# Fitting an antibody to a FeoA-like domain

The starting design is an antibody Fv that sits across a helix of its target and the neighbouring loops and strands. That target is a ferrous iron transporter FeoA-like domain-containing protein from Bacillota.

Target sequence: MKTLEQLNIGDKMIVKNLSKESTVRRRLLDMGITPGVSLEVTGKAPFGDPIEILVRGYKLSLRKNEAESVMGE

Starting design: VH: QVQLQQSGAELSKPGASVKMSCKASGYTFTSYIMHWIKQRPGQGLEWIGYIEPPNGFTEYNQNFKDKATLTADKSSSTAYMELSSLTSEDSAVYYCARLVSFDDYWGQGTTLTVSS VL: DIQLTQSPSSLAVSAGDNVTMSCKSSQSLSEDILGNLNFAWYQQKPGQSPKLLIYWASTRDSGVPDRFTGSGSGTDFTLTISRVQVEDLAIYYCHQTYEGYTFGGGTKLEIK

Computed backbone of the complex, before any changes:
């Protein structure tokens, strides 16, 4: 089980769980980052923040702490 | 196509419980969360809670945490809501909905009438 | 909890008119990481379930005519419908997901 933050550009993940912290969890769910979804890392800024992903056919940019809250395989 | 088919109308007595269902088809049930929303006659929409079908995680509006219980059956792609200790305030249409910021699908609604 | 107050509660107009309705949030809504507001407009026609019209405050959902325009930020949000059609008869709800999930009380649009 890895966090999204640990992935490299081109890596894919199937989301298994999200952080218990309800504000971050709700924000991720509302953006379509839900348990069971597949995603791909498409970009990372020089310090790993933000991280760009492709999910459900569109691109999102996540902060490092948000990416640390997404766990999967 | 995505469809959310809800169970039929319910007539219940005060103090009883009711369990209603929302059968999903046309998409991968375990890849989306399911919301439940209440609408009383002539009133607005009120969020009840959601469930994450793959892991059973739930979150509730504080007003409903002692009223509603959300479950899901992955094998039948069906979400359930149970309402307990019914009162006349629970008479409403209840929707299940698959919501993300940019996409929504709603069931047709289940009407609950709690009669004295 | 964030409360959304819609105004007017109802209005009646002729087909072809332009209408504006507003939604005021009890707290300022902040943007997500992409700069998008967690604010939406829903349409509910008589006897139907709600349907998403506008998400991220100003982005039209797929298939929504361009006569529907959402705008606003902070605490003040507006839905404008230009050249109203008979089929636009509905109740319109605003919705926020910044903190919790809250709907406004609705604005009923009637066509004379």

Every structure and outcome here is predicted, and no binding has been measured. Antibody residues carry HC (heavy chain) or LC (light chain) and are numbered sequentially along each chain. All other residues are the target's.

HC Glu52 and HC Glu59 form salt bridges with Arg25 and Arg26 on the helix, while HC Ser101 and LC Thr97 hydrogen-bond to Asp30. The first HC loop meets Arg56, and the first LC loop lies along Leu60 and Ser61.

## The helix and its flanks

Q: HC Val100 grazes Leu29, Asp30 and Gly32, and LC Trp56 brushes Tyr58. What do HC p.Val100His and LC p.Trp56Asn do together?

A: They are expected to reduce affinity sharply. No reliable pose emerges, so there are no contacts to explain the loss, and the starting design stays.

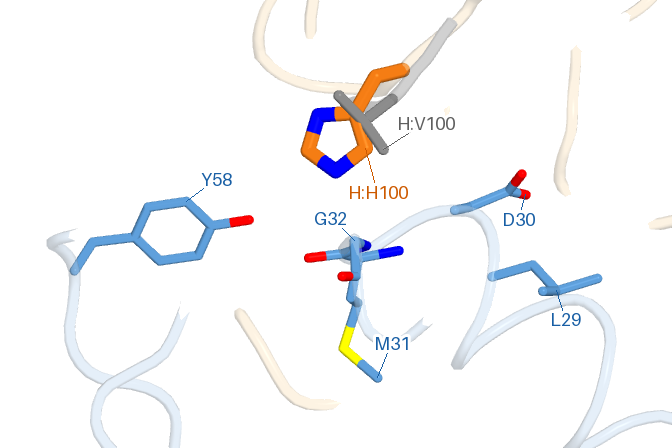
HC p.Val100His, with the old side chain in gray, the new in orange, and target residues including Leu29, Asp30 and Gly32 in blue. Each close-up shows one of several predicted models, with close polar atoms joined by dashes; some don't hold up in repeat predictions, and the text doesn't count them.

Q: HC Phe102 rests on Tyr58, and LC Ile33 on Ser61 and Arg63. What about HC p.Phe102Tyr with LC p.Ile33Ala?

A: This pair is expected to enhance affinity greatly, and both edits carry forward. HC Tyr102 hydrogen-bonds to the Met31 backbone and lies against Met31, Tyr58 and Leu60, while LC Ala33 meets Pro50. The hydroxyl plausibly anchors the ring, though either edit could contribute.

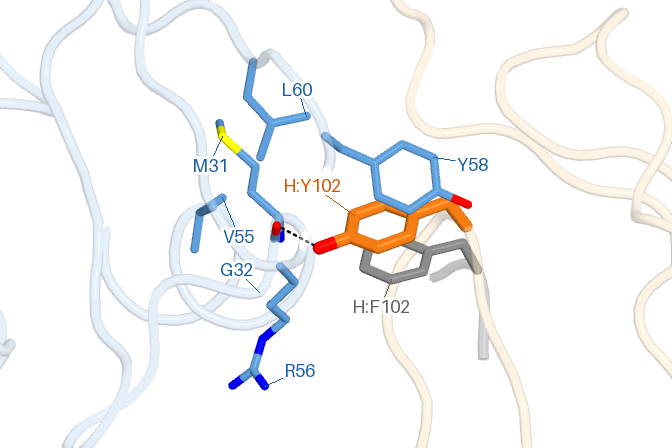
HC p.Phe102Tyr beside target Met31, Tyr58 and Leu60.

Q: HC Phe57 leans on Arg25. How does HC p.Phe57Tyr compare with the best design so far?

A: It is expected to reduce affinity and is dropped. The ring still meets Arg25, and LC Ala33 gains contact with Ser61, so the contacts leave the loss unexplained.

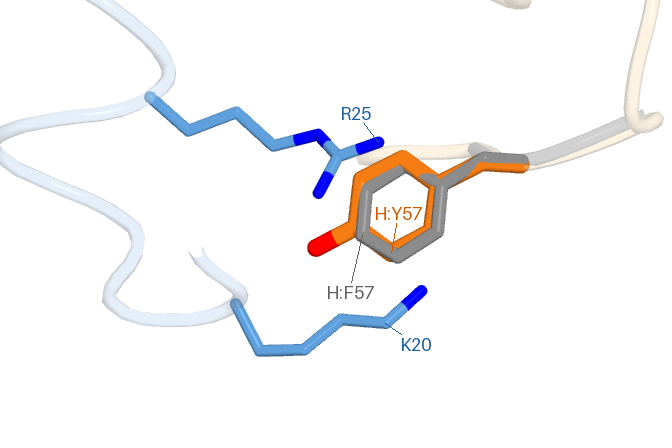
HC p.Phe57Tyr near target Lys20 and Arg25.

Q: HC Tyr32 lies against Arg56 and hydrogen-bonds to it. What follows from HC p.Tyr32Asp?

A: The edit is expected to reduce affinity, so tyrosine stays. HC Asp32 and HC Asp103 form salt bridges with Arg56, but the positive HC Arg98 is now near it too. Lost ring packing and charge repulsion may outweigh the new attraction.

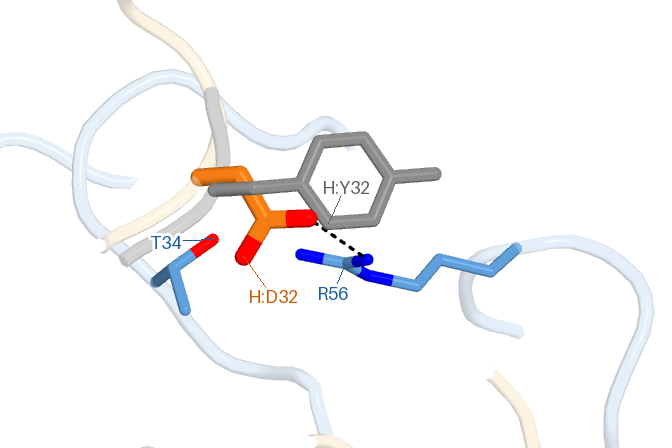
HC p.Tyr32Asp with target Thr34 and Arg56.

Q: HC Ser101 hydrogen-bonds to Asp30 through backbone and side chain, and LC Tyr55, in the framework, skims Tyr58. What happens with HC p.Ser101Ala and LC p.Tyr55Ile?

A: Reduced affinity is expected, and neither is kept. HC Ala101 retains only the bond between backbones, LC Ile55 has no lasting contact, and HC Tyr102 lets go of Met31. The serine hydroxyl may help seat this loop, but its effect is not isolated.

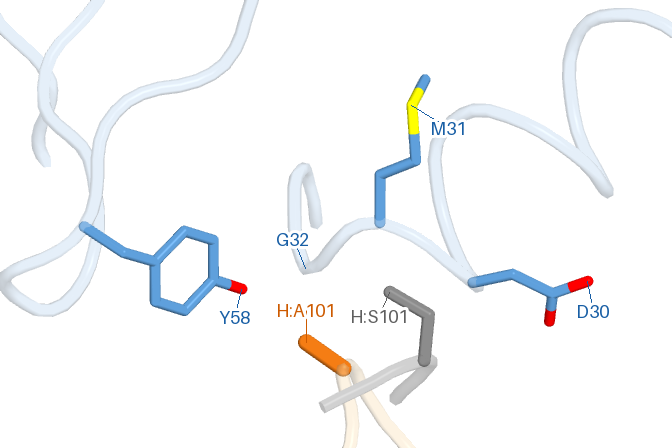
HC p.Ser101Ala beside target Asp30, Met31 and Gly32.

## The light chain's edge and the central loop

Q: LC Asn38 only just reaches Asp30. What does LC p.Asn38Phe do?

A: It is expected to enhance affinity and joins the best design so far. The ring settles against Arg27 and Met31, while LC Glu99 gains a salt bridge to Arg27 and LC Trp56 meets Tyr58. Phenylalanine probably fills space beside the methionine and the arginine's hydrocarbon stem that asparagine leaves open.

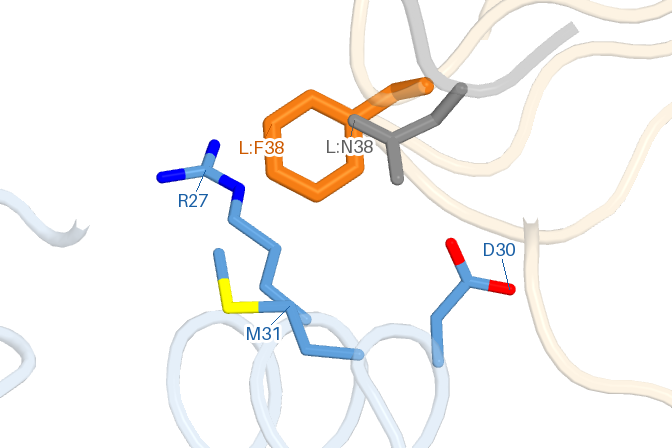
LC p.Asn38Phe with target Arg27, Asp30 and Met31.

Q: LC Asp32 now forms a salt bridge with Arg63, and LC Gly100 grazes Arg26. How do LC p.Asp32Asn and LC p.Gly100Leu fare?

A: Together they are expected to reduce affinity and are set aside. LC Asn32 touches Arg63 without the charge pairing. LC Leu100 meets Arg26, but LC Tyr101 loses its hydrogen bond to that residue's backbone. Either lost interaction could be responsible.

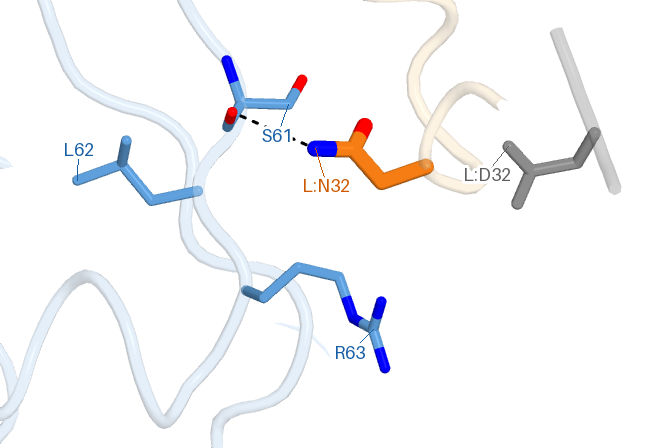
LC p.Asp32Asn near target Ser61, Leu62 and Arg63, with the old binder overlaid on the new pose.

Q: HC Phe57 rests on Arg25, and HC Ser101 bonds backbone to backbone with Asp30. What if HC p.Phe57Tyr accompanies HC p.Ser101Val?

A: The combination is expected to reduce affinity and is not kept. HC Val101 preserves the backbone bond and presses on Asp30, but HC Tyr57 leaves Arg25 and merely brushes Ser22. LC Phe38 also loses Met31 and LC Trp56 loses Tyr58, suggesting a looser fit.

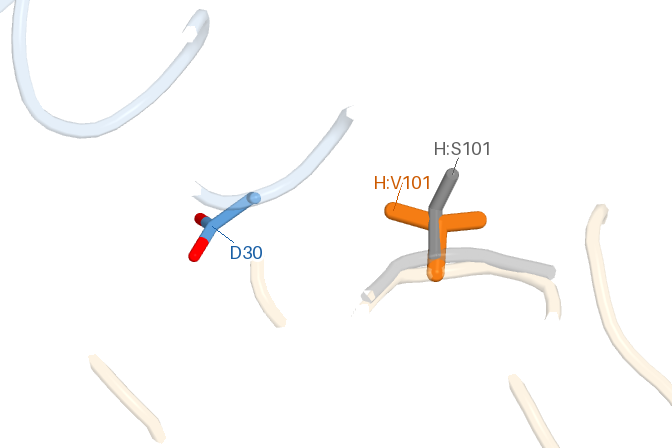
HC p.Ser101Val beside target Asp30.

## The strands and the loop at Arg56

Q: LC Ser30 has no stable partner, and LC Leu34 lies against Arg63. What comes of LC p.Ser30Glu with LC p.Leu34Asp?

A: Enhanced affinity is expected, and both carry forward. LC Asp34 sits against Leu60 and Ser61, hydrogen-bonding to the serine's backbone and side chain, while LC Glu30 remains unpartnered. This strand seems to suit a short polar residue, although the glutamate's charge could also help.

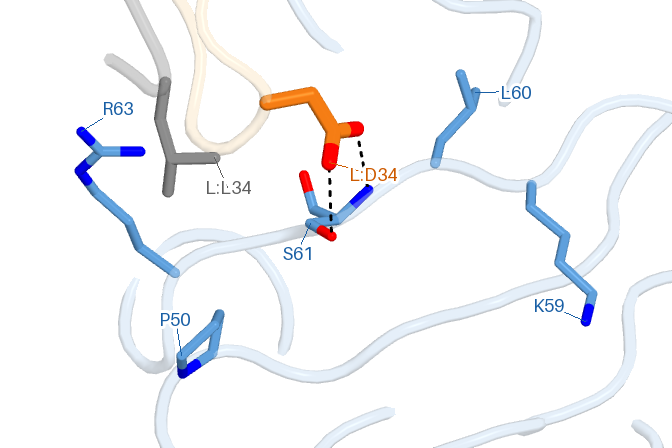
LC p.Leu34Asp with target Leu60, Ser61 and Arg63.

Q: HC Ser31 touches Gly36 and bonds through its backbone to Thr34 and Arg56. HC Tyr102 engages Met31 and Tyr58. What about HC p.Ser31Phe with HC p.Tyr102Trp?

A: They are expected to reduce affinity substantially and are discarded. HC Phe31 keeps the serine's contacts, whereas HC Trp102 holds Tyr58 but loses the packing and hydrogen bond at Met31. That makes the tryptophan the likelier cause.

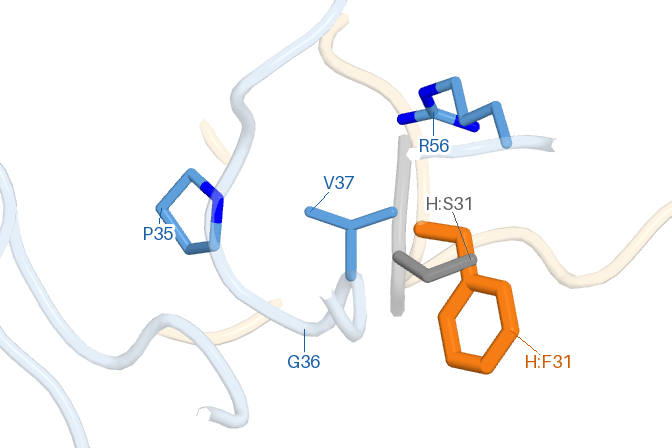
HC p.Ser31Phe near target Pro35, Gly36 and Arg56.

Q: HC Val100 touches Gly32, and LC Ala33 lies along Ser61, Leu62 and Arg63. What do HC p.Val100Ile and LC p.Ala33Ile do?

A: Predicted affinity is essentially unchanged, so the best design so far stands. HC Ile100 still meets Gly32, and LC Ile33 contacts Pro50, Ser61 and Arg63. Both sites appear to tolerate a larger aliphatic group, hinting that HC Tyr102 matters more than LC Ala33 in their earlier joint gain.

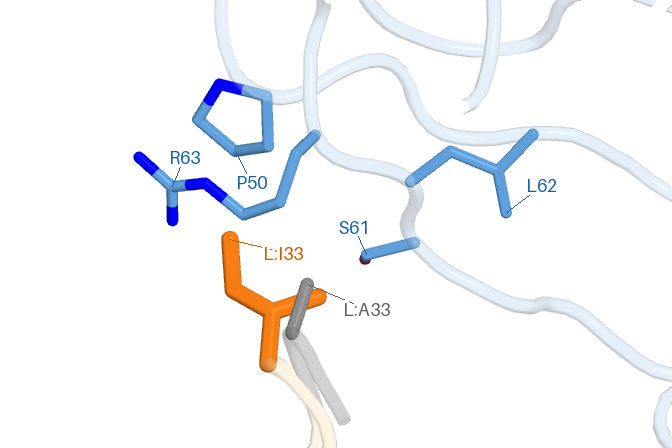
LC p.Ala33Ile beside target Pro50, Ser61, Leu62 and Arg63.

Q: HC Tyr32 packs and hydrogen-bonds with Arg56, while HC Phe57 leans on Arg25. How does HC p.Tyr32Phe plus HC p.Phe57Tyr compare?

A: Affinity is expected to stay about level, and neither is adopted. Each ring keeps its arginine, though HC Phe32 lacks the hydrogen bond. At Arg56 the ring may matter more than the hydroxyl, but the edits could also offset each other.

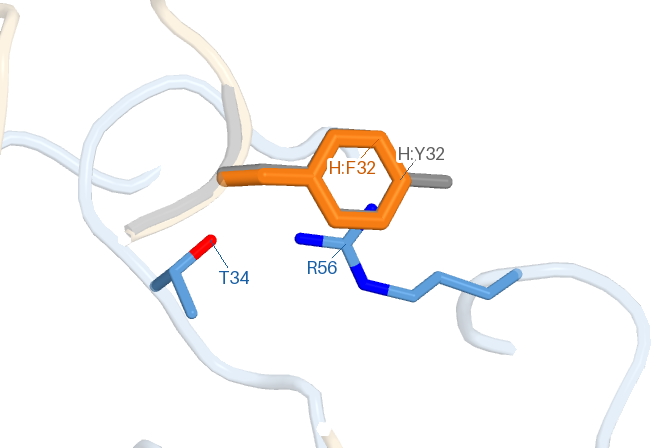
HC p.Tyr32Phe with target Thr34 and Arg56.

## Around Arg25 and along the helix

Q: HC Asn55 skims Lys16, Asn17, Arg25 and Pro35, and LC Thr97 touches and hydrogen-bonds to Asp30. What happens with HC p.Asn55Tyr and LC p.Thr97Tyr?

A: A large reduction in affinity is expected, and both are dropped. HC Tyr55 bonds to the Lys16 backbone and meets Pro35, which HC Glu52 no longer touches. LC Tyr97 contacts Asp30 without the hydrogen bond, although LC Tyr101 gains one. The bulky rings may disturb an already close fit.

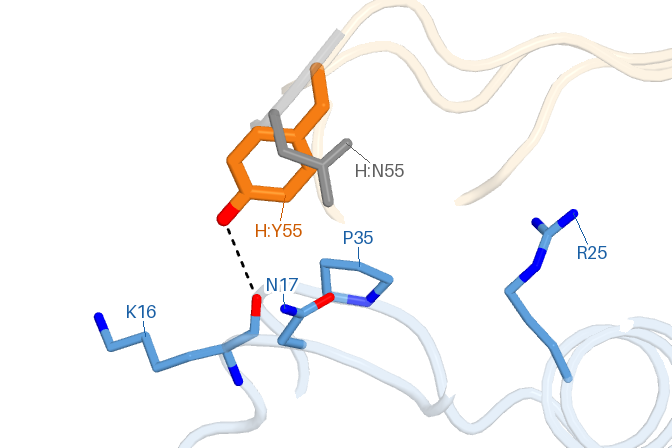
HC p.Asn55Tyr near target Lys16, Asn17, Arg25 and Pro35.

Q: HC Glu52 pairs with Arg25 and touches Pro35, while HC Val100 rests on Gly32. What follows from HC p.Glu52Ile with HC p.Val100Ile?

A: These edits are expected to reduce affinity steeply and are left behind. The pose shifts, with HC Ile52 scarcely reaching Pro35 and HC Ile100 moving onto Asp30. Since an earlier design tolerates HC Ile100, the lost salt bridge is the likelier cause.

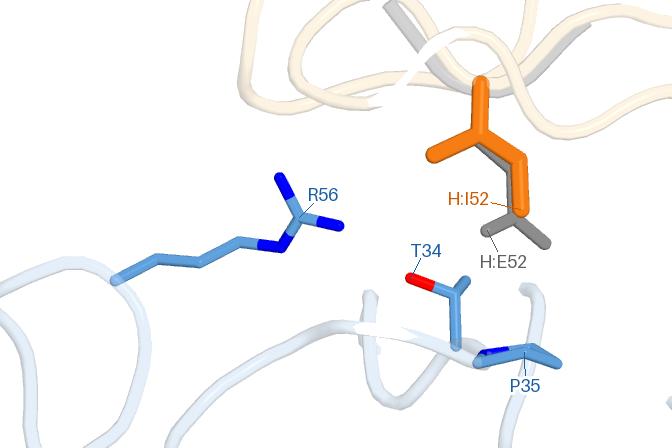
HC p.Glu52Ile near target Thr34, Pro35 and Arg56, with the old binder overlaid on the new pose.

Q: HC Tyr50 covers Leu29, and LC Tyr98 packs and hydrogen-bonds with Arg27. What do HC p.Tyr50Arg and LC p.Tyr98Met do?

A: They are expected to reduce affinity, so both tyrosines stay. HC Arg50 keeps Leu29 but brings positive charge near Arg25, while LC Met98 gives up Arg27 and only grazes Arg26. Repulsion and lost hydrogen bonds may both count.

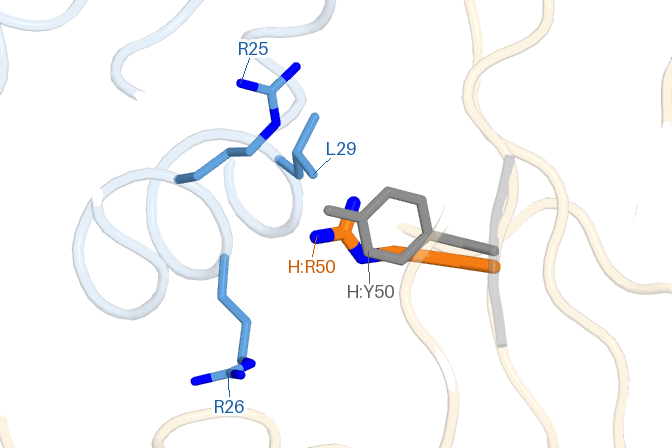
HC p.Tyr50Arg beside target Arg25, Arg26 and Leu29.

## The whole interface

The best design overall combines HC p.Phe102Tyr with LC p.Ser30Glu, LC p.Ile33Ala, LC p.Leu34Asp and LC p.Asn38Phe. Together they are expected to enhance affinity greatly over the start, and the interface is confidently predicted.

Final design: VH: QVQLQQSGAELSKPGASVKMSCKASGYTFTSYIMHWIKQRPGQGLEWIGYIEPPNGFTEYNQNFKDKATLTADKSSSTAYMELSSLTSEDSAVYYCARLVSYDDYWGQGTTLTVSS VL: DIQLTQSPSSLAVSAGDNVTMSCKSSQSLEEDADGNLFFAWYQQKPGQSPKLLIYWASTRDSGVPDRFTGSGSGTDFTLTISRVQVEDLAIYYCHQTYEGYTFGGGTKLEIK

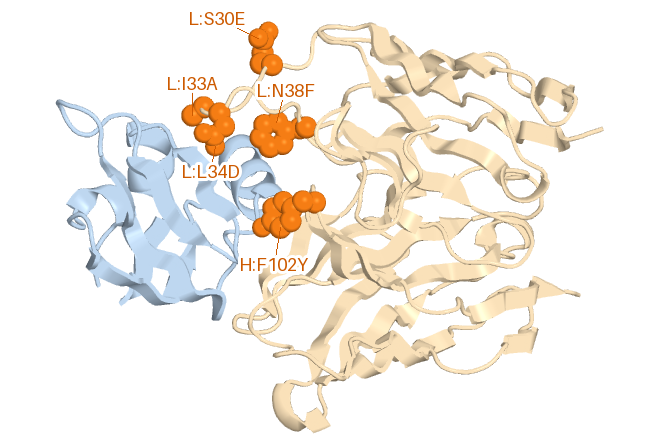
The final complex, with the target in pale blue, the binder in pale orange and the changed side chains as orange spheres.

Along the arginine-rich helix, the predictions favor acids and aromatic rings: HC Glu52 and HC Phe57 at Arg25, HC Glu59 at Arg26, LC Tyr98 at Arg27 and HC Tyr50 at Leu29. The clearest single gain is LC Phe38, spanning Arg27 and Met31. Asp30 appears to prefer small hydroxyl-bearing partners, HC Ser101 and LC Thr97, while HC Tyr102 offers a ring for Tyr58 and a hydroxyl for the Met31 backbone.

On the flanks, they favor an aromatic ring at HC position 32 for Arg56 and a short hydrogen-bond acceptor at LC position 34 for Ser61. Mostly on the evidence of paired edits, they disfavor removing the acids facing Arg25 or Arg63, adding positive charge near Arg25, and enlarging HC Tyr102 or LC Thr97. Nor does every arginine call for an acid: at Arg56, trading the ring for a salt bridge is expected to reduce affinity.